The target is bacterial NrdH-redoxin: MLNLYCATWCPDCKATVAYLNDKKISYNYIDIEKQPEDIVQKVVEVNGGDDWSVPTFENNGKWIGGQNFSKNKIPEYLKEIGI

The starting nanobody, with both chains numbered sequentially: DVQLVESGGGLVQAGGSLGLSCAASGTDFSAGIMGWYRQAPGKQREMVATSAFYRPDKYADSAKGRFTISRDNAKNTVYLQMNSLKPEDTAVYYCNYLVKTSTGVYEDYWGQGTQVTVSS

In silico complex, binder last:
């Protein structure tokens, strides 16, 4: 199942949620600003190790970070992590 | 295929020490982020320690000063030395390996876990 790491104020996250809802794709919404430090650090690592970025996508141990996010590529991101 | 195998778990009395090891096959640990996580009964899995080539090792507050992560890249093995053990350290300990693929996707690999039981 898709785990989507987001911030509630983030426009790219809002666009991603709108896409997922429109396509009726199931996901868990995870607010990165409410997570324990070890979860935040995992998201930092999959974004190159300096800082976290959103939206970050995870499914079954496959991660795509948000550093080079383009909303036009959401279908490609989902395909790369097995959705 | 990547496989991670933990070993070194067991029963130990409070105040004692235990060394865990995790051997990898199908990959080279030197390229990714290695970690030890644990899960106590009825609790969420939590990070204990991580090691990455581009930063200092990181530890959970509960582990600082007592546990040491280390690695032997020639043996493709990561270790967790646990000292001054407490009953609350009782958990299944998991090895984790996180690596970036050539397509930019990060892949997360987990071992099967090794049980550590700390008796009072």

All structures and binding outcomes here are computed predictions, not laboratory measurements.

Is the R55K/L98I variant predicted to bind more tightly than the starting nanobody, the first incumbent? No, far less tightly. In the incumbent, R55 in CDR2 forms a salt bridge with target E45, and L98 in CDR3 rests against target K42 and V46. Both substitutions are conservative, yet the variant cannot be placed reliably on the target, and neither can be blamed alone.

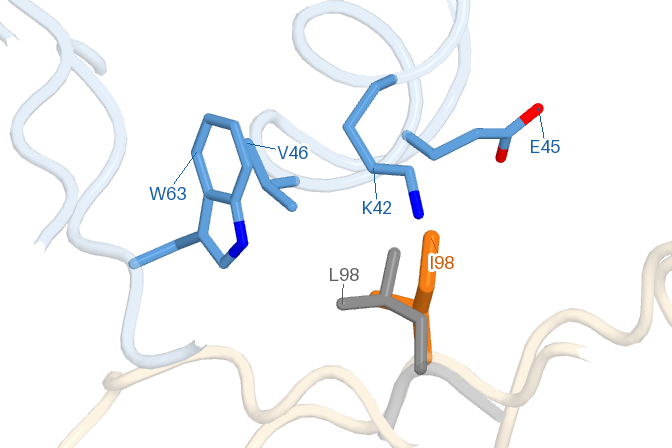
L98I is shown with the old side chain gray, the new one orange, and target K42, E45, V46 and W63 blue. These views use one predicted model apiece and draw its polar contacts as dashes; the text follows the consensus of the predictions, so the two can differ.

Relative to the incumbent, is N96Y modelled as a tighter or a looser binder? Looser. In CDR3, N96 only grazes target K42, whereas tyrosine lies against it and forms a hydrogen bond. However, binder L98 loses its contact with K42, suggesting that the bulky ring competes with existing packing.

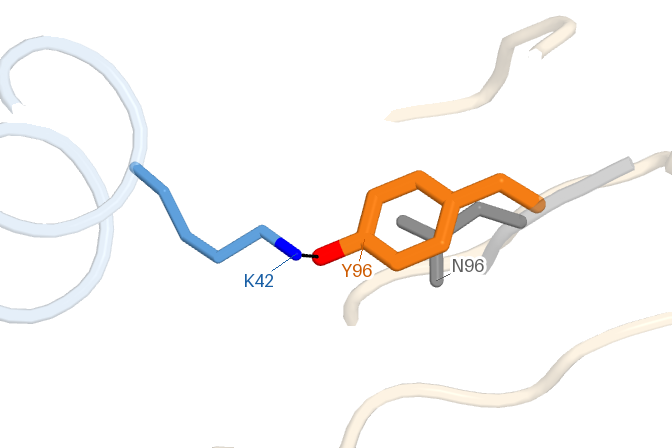
N96Y is shown beside target K42.

Tighter or looser predicted binding after I33R? Much looser. I33 in CDR1 just brushes target E45. Arginine could in principle pair with that glutamate, but no dependable complex emerges, perhaps because the long, positive side chain fits poorly near target K42.

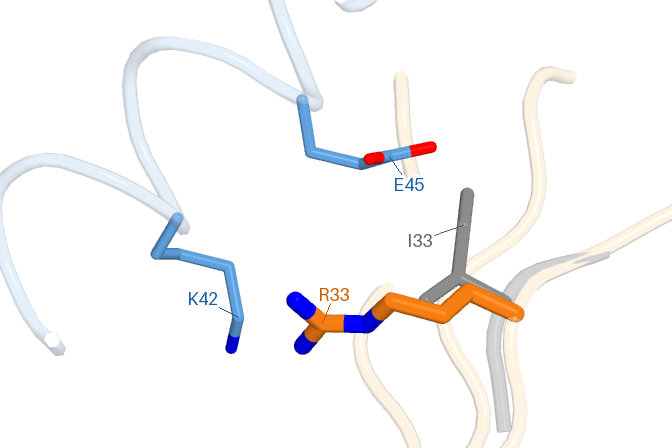
I33R is shown with target K42 and E45.

What is K58I expected to do to target engagement? Probably strengthen it, and this design becomes the incumbent. Both side chains at this CDR2 position lie against target Q41, so the contacts do not explain the gain. Isoleucine may offer similar packing without the cost of partly burying a charge.

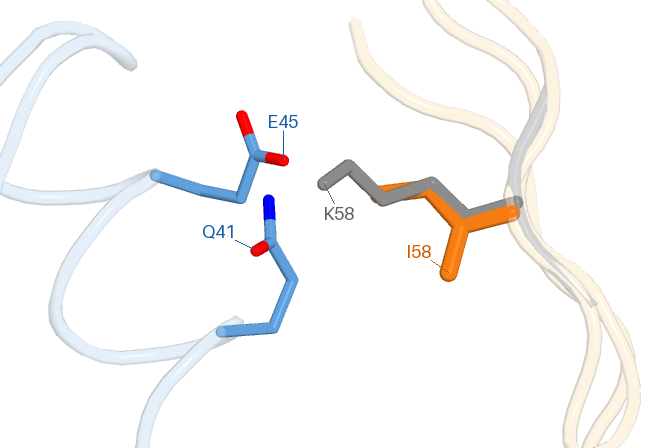
K58I is shown with target Q41 and E45.

Does A31V/I33A bind more tightly than the incumbent in the prediction? No, far less tightly. In CDR1, position 31 makes no lasting contact either way, while shortening I33 removes most of its packing against target E45. Hydrogen bonds also disappear between binder Y54 and target E45, and between the nanobody's framework residue M47 and target D38.

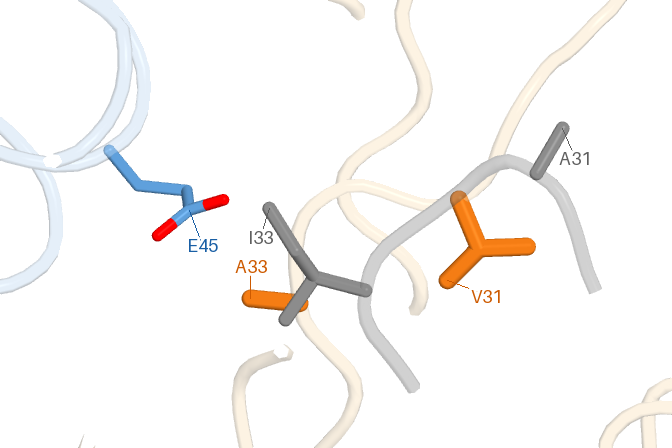
A31V and I33A are shown with target E45.

Is L98N a tighter or a looser predicted binder than the incumbent? Much looser. Leucine nestles against target K42 and V46, but asparagine only skims them and target W63, and binder M47 loses its backbone hydrogen bond to target D38. A polar amide seems a poor partner for valine and the hydrocarbon stem of lysine.

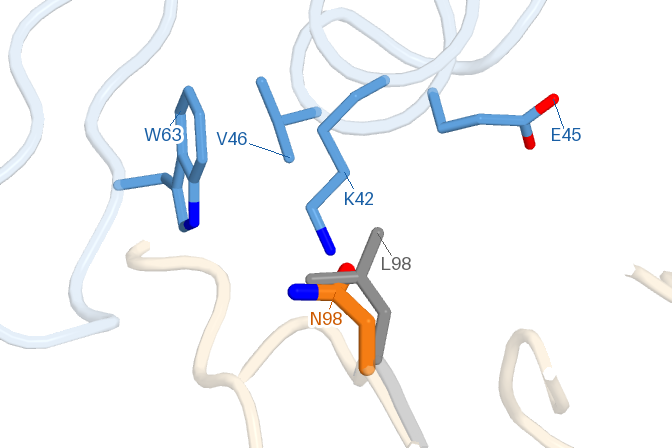
L98N is shown with target K42, E45, V46 and W63.

Tighter or looser computed binding after F53R? Neither, really, so the incumbent stays. Neither side chain at this CDR2 position keeps in contact with the target, which probably explains why so large a chemical change is tolerated.

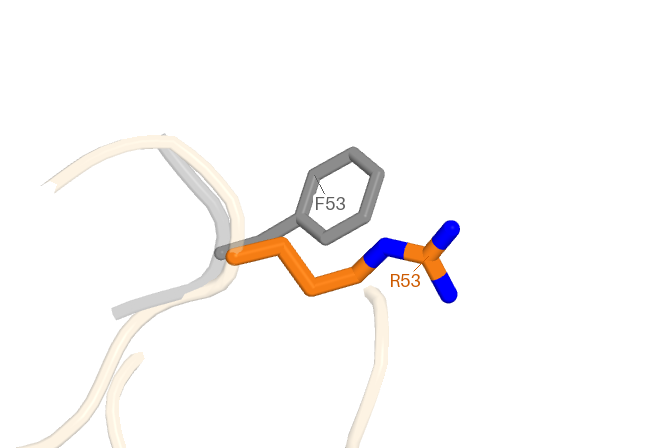
F53R is shown with no target residue near enough to draw.

How is I58H/N96D predicted to affect engagement? It probably weakens it. Binder D96 gains a salt bridge with target K42, but H58 gives up the packing against target Q41 and only brushes target E37. Binder I33 also loses its packing with target E45, and binder D108 its hydrogen bond to target W63. These losses apparently outweigh the new charge pair, though each substitution's share is unknown.

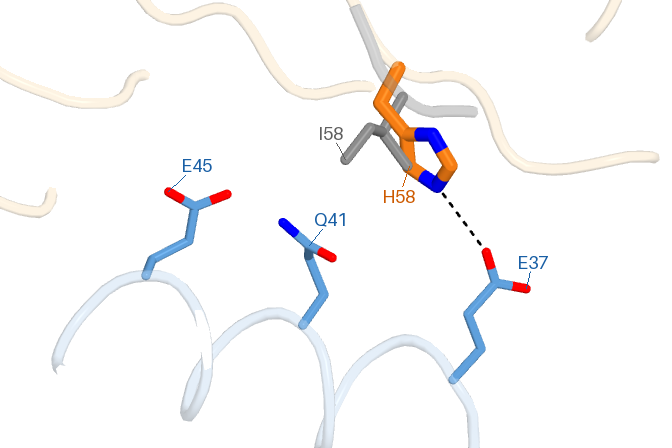
I58H is shown with target E37, Q41 and E45.

Is I33A/F53R expected to bind more tightly than the incumbent? No, less tightly. Binder A33 still meets target E45, and R53 stays clear of the target. New contacts appear, including a hydrogen bond from binder N96 to target K42, but binder M47 and Y54 again lose their hydrogen bonds. Since F53R alone is neutral, I33A is the likelier cause.

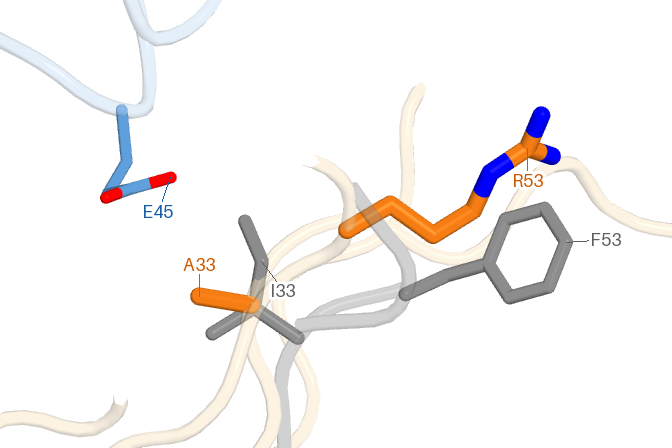
I33A and F53R are shown with target E45.

Compared with the incumbent, is Y54F/D108E modelled as tighter or looser? Neither, and it is not carried forward. Without its hydroxyl, binder F54 cannot hydrogen-bond to target E45, although binder Y106 gains a bond to that residue's backbone. In CDR3, E108 preserves aspartate's salt bridge to target K42 and hydrogen bonds to target G61 and W63, while approaching the like charge of target E58. Gains and losses may cancel.

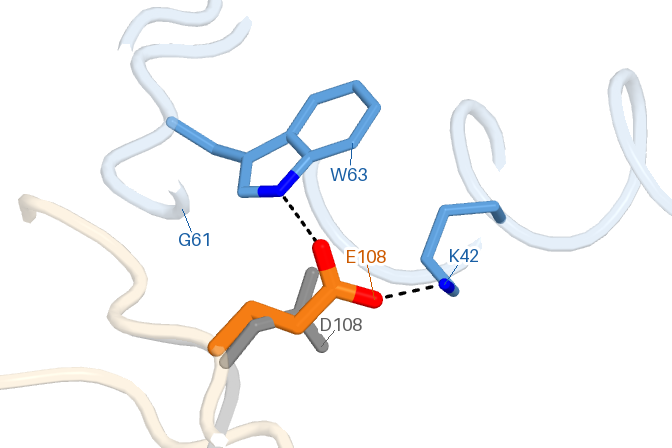
D108E is shown with target K42, G61 and W63.

Tighter or looser predicted binding after F53R/I58K? Far looser. Binder R53 again makes no lasting contact, while the restored K58 lies against target Q41, hydrogen-bonds to it and forms a salt bridge with target E45. The earlier single substitutions point to lysine as the liability, perhaps because these polar contacts do not repay the cost of shedding its water.

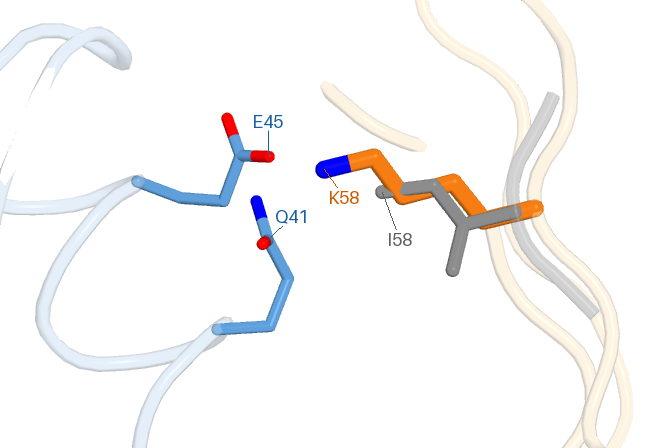
I58K is shown with target Q41 and E45.

What is the expected consequence of L98P/Y106S for engagement? Probably much weaker engagement, with no trustworthy bound arrangement. In the incumbent's CDR3, L98 contacts target K42 and V46, while Y106 leans on V46 and pairs its backbone with that of target W63. Both substitutions remove nonpolar bulk, and proline may also distort the loop, but their effects cannot be separated.

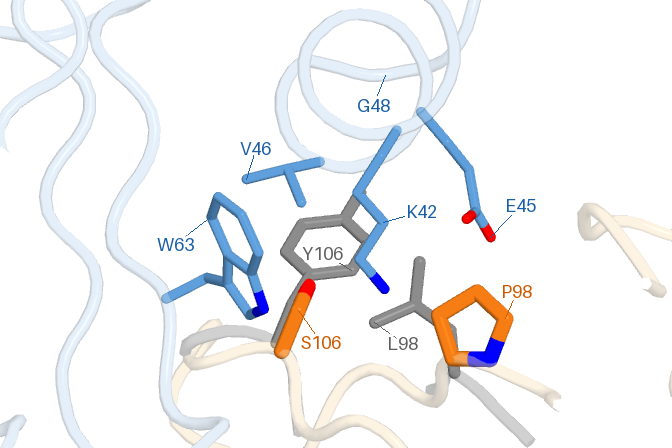
L98P and Y106S are shown with target K42, E45, V46, G48 and W63.

Is G32A/V105R computed to bind more tightly than the incumbent? Yes, more tightly, and both substitutions are kept alongside K58I. In CDR3, V105 rests against target K62 and I64. Arginine retains the I64 contact and adds a salt bridge to target E80, while binder E107 takes up packing against K62. The new charge pair is a plausible cause, but G32A in CDR1, despite making no lasting contact, could contribute through loop shape.

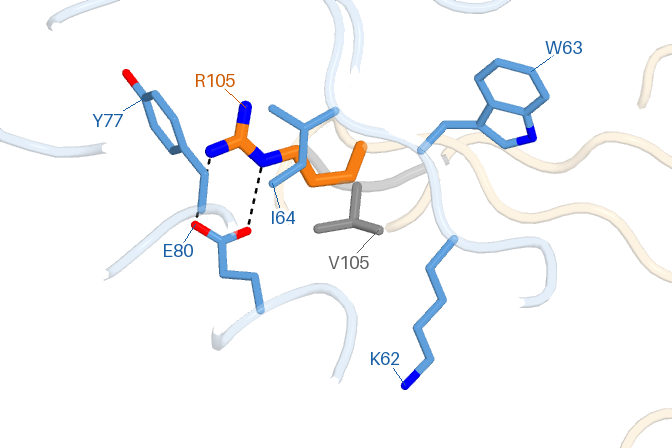
V105R is shown with target K62, W63, I64, Y77 and E80.

Against this new incumbent, is L98H a tighter or a looser predicted binder? Far looser. Leucine sits against target V46, and with histidine the nanobody has no reliable placement. The rigid, polar ring probably suits this nonpolar contact poorly.

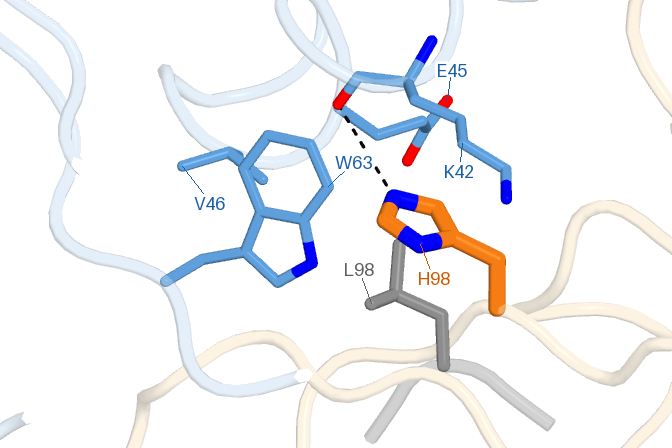
L98H is shown with target K42, E45, V46 and W63.

Tighter or looser modelled binding after N96L? Looser. Like asparagine, leucine scarcely reaches target K42. Binder Y54 gains packing against target E45, but binder D108 now lies near target E58, and repulsion between those acids may contribute to the loss.

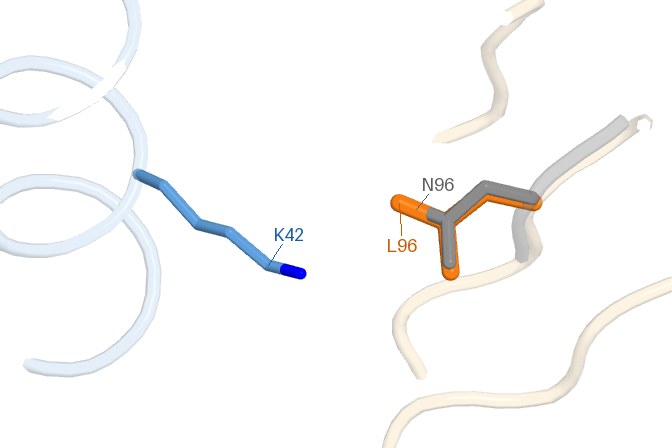
N96L is shown beside target K42.

What is D108I predicted to do to engagement? Probably weaken it greatly, as no credible complex is found. Isoleucine cannot reproduce aspartate's salt bridge with target K42 or its side-chain hydrogen bond to target W63. Together with the tolerance of glutamate in Y54F/D108E, this suggests that the carboxylate is what matters.

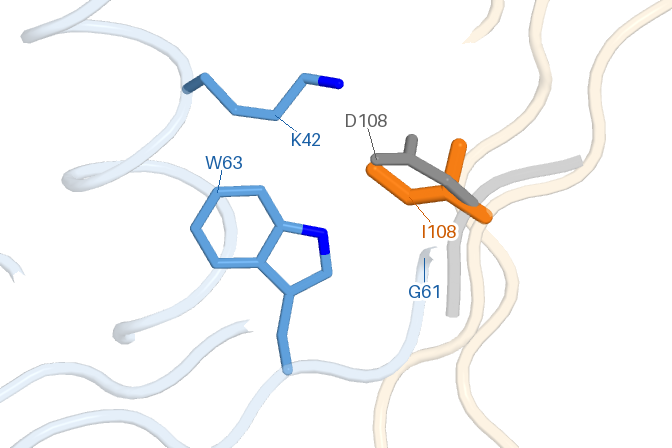
D108I is overlaid on the incumbent's bound position, with target K42, G61 and W63.

Is A31V/I33A, now made on the incumbent carrying G32A/K58I/V105R, predicted to bind more tightly than that incumbent? Yes, more tightly, and it takes over. As before, binder V31 makes no lasting contact, A33 only grazes target E45, and Y54 loses its hydrogen bond to E45. Y54 also leaves target G49. This time, however, binder R55 gains packing against target Q41, and binder I58 against target E37 and D38. The neighbouring A32 or the R105 salt bridge may let the nanobody settle differently, so that a previously harmful pair now helps.

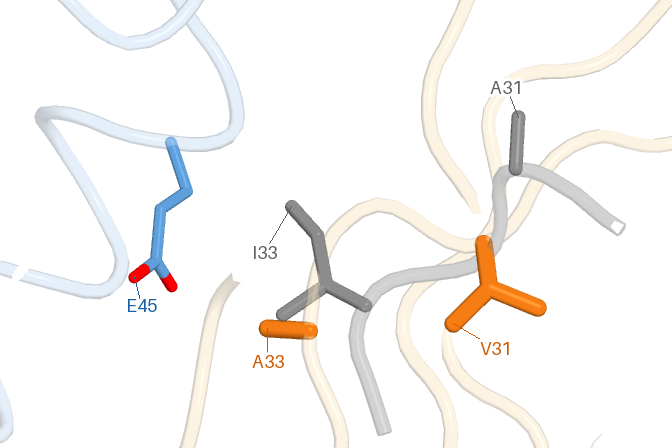
A31V and I33A are shown with target E45.

The best design overall carries A31V/G32A/I33A/K58I/V105R and is predicted to bind far better than the starting nanobody: DVQLVESGGGLVQAGGSLGLSCAASGTDFSVAAMGWYRQAPGKQREMVATSAFYRPDIYADSAKGRFTISRDNAKNTVYLQMNSLKPEDTAVYYCNYLVKTSTGRYEDYWGQGTQVTVSS

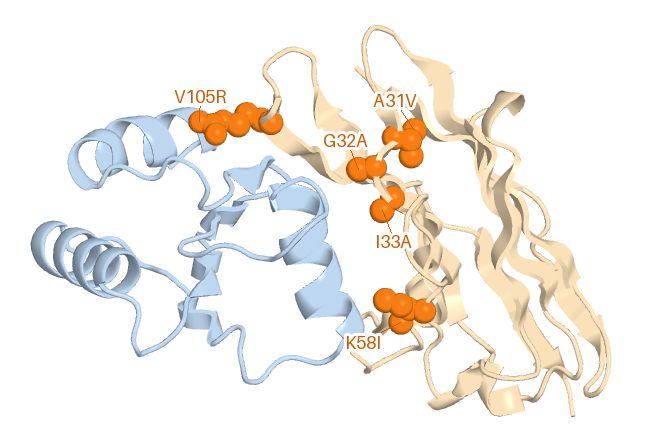
The final complex shows the target in pale blue and the binder in pale orange, with side chains that differ from the start as orange spheres.

The predictions favor a binder that combines nonpolar packing with well-placed salt bridges. In CDR3, they favor leucine at 98 against target K42, E45 and V46, and an acidic side chain at 108 to engage target K42 and W63. Binder Y106 covers target V46, and the backbones of 106 and 108 pair with target W63 and G61. Arginine at 105, tried only with G32A, reaches target E80. In CDR2, the favored arrangement has R55 paired with target E45 and isoleucine at 58 against target E37, D38 and Q41, with the nanobody's M47 also meeting D38. Binder position 53 tolerates arginine, and the Y54 hydrogen bond appears dispensable.

The predictions disfavor polar replacements for binder L98, loss of the acid at 108, lysine at 58, arginine at 33, and tyrosine or leucine at 96. They favor A31V/I33A only once G32A/V105R is present, so that pair must be judged together with the rest of the binder.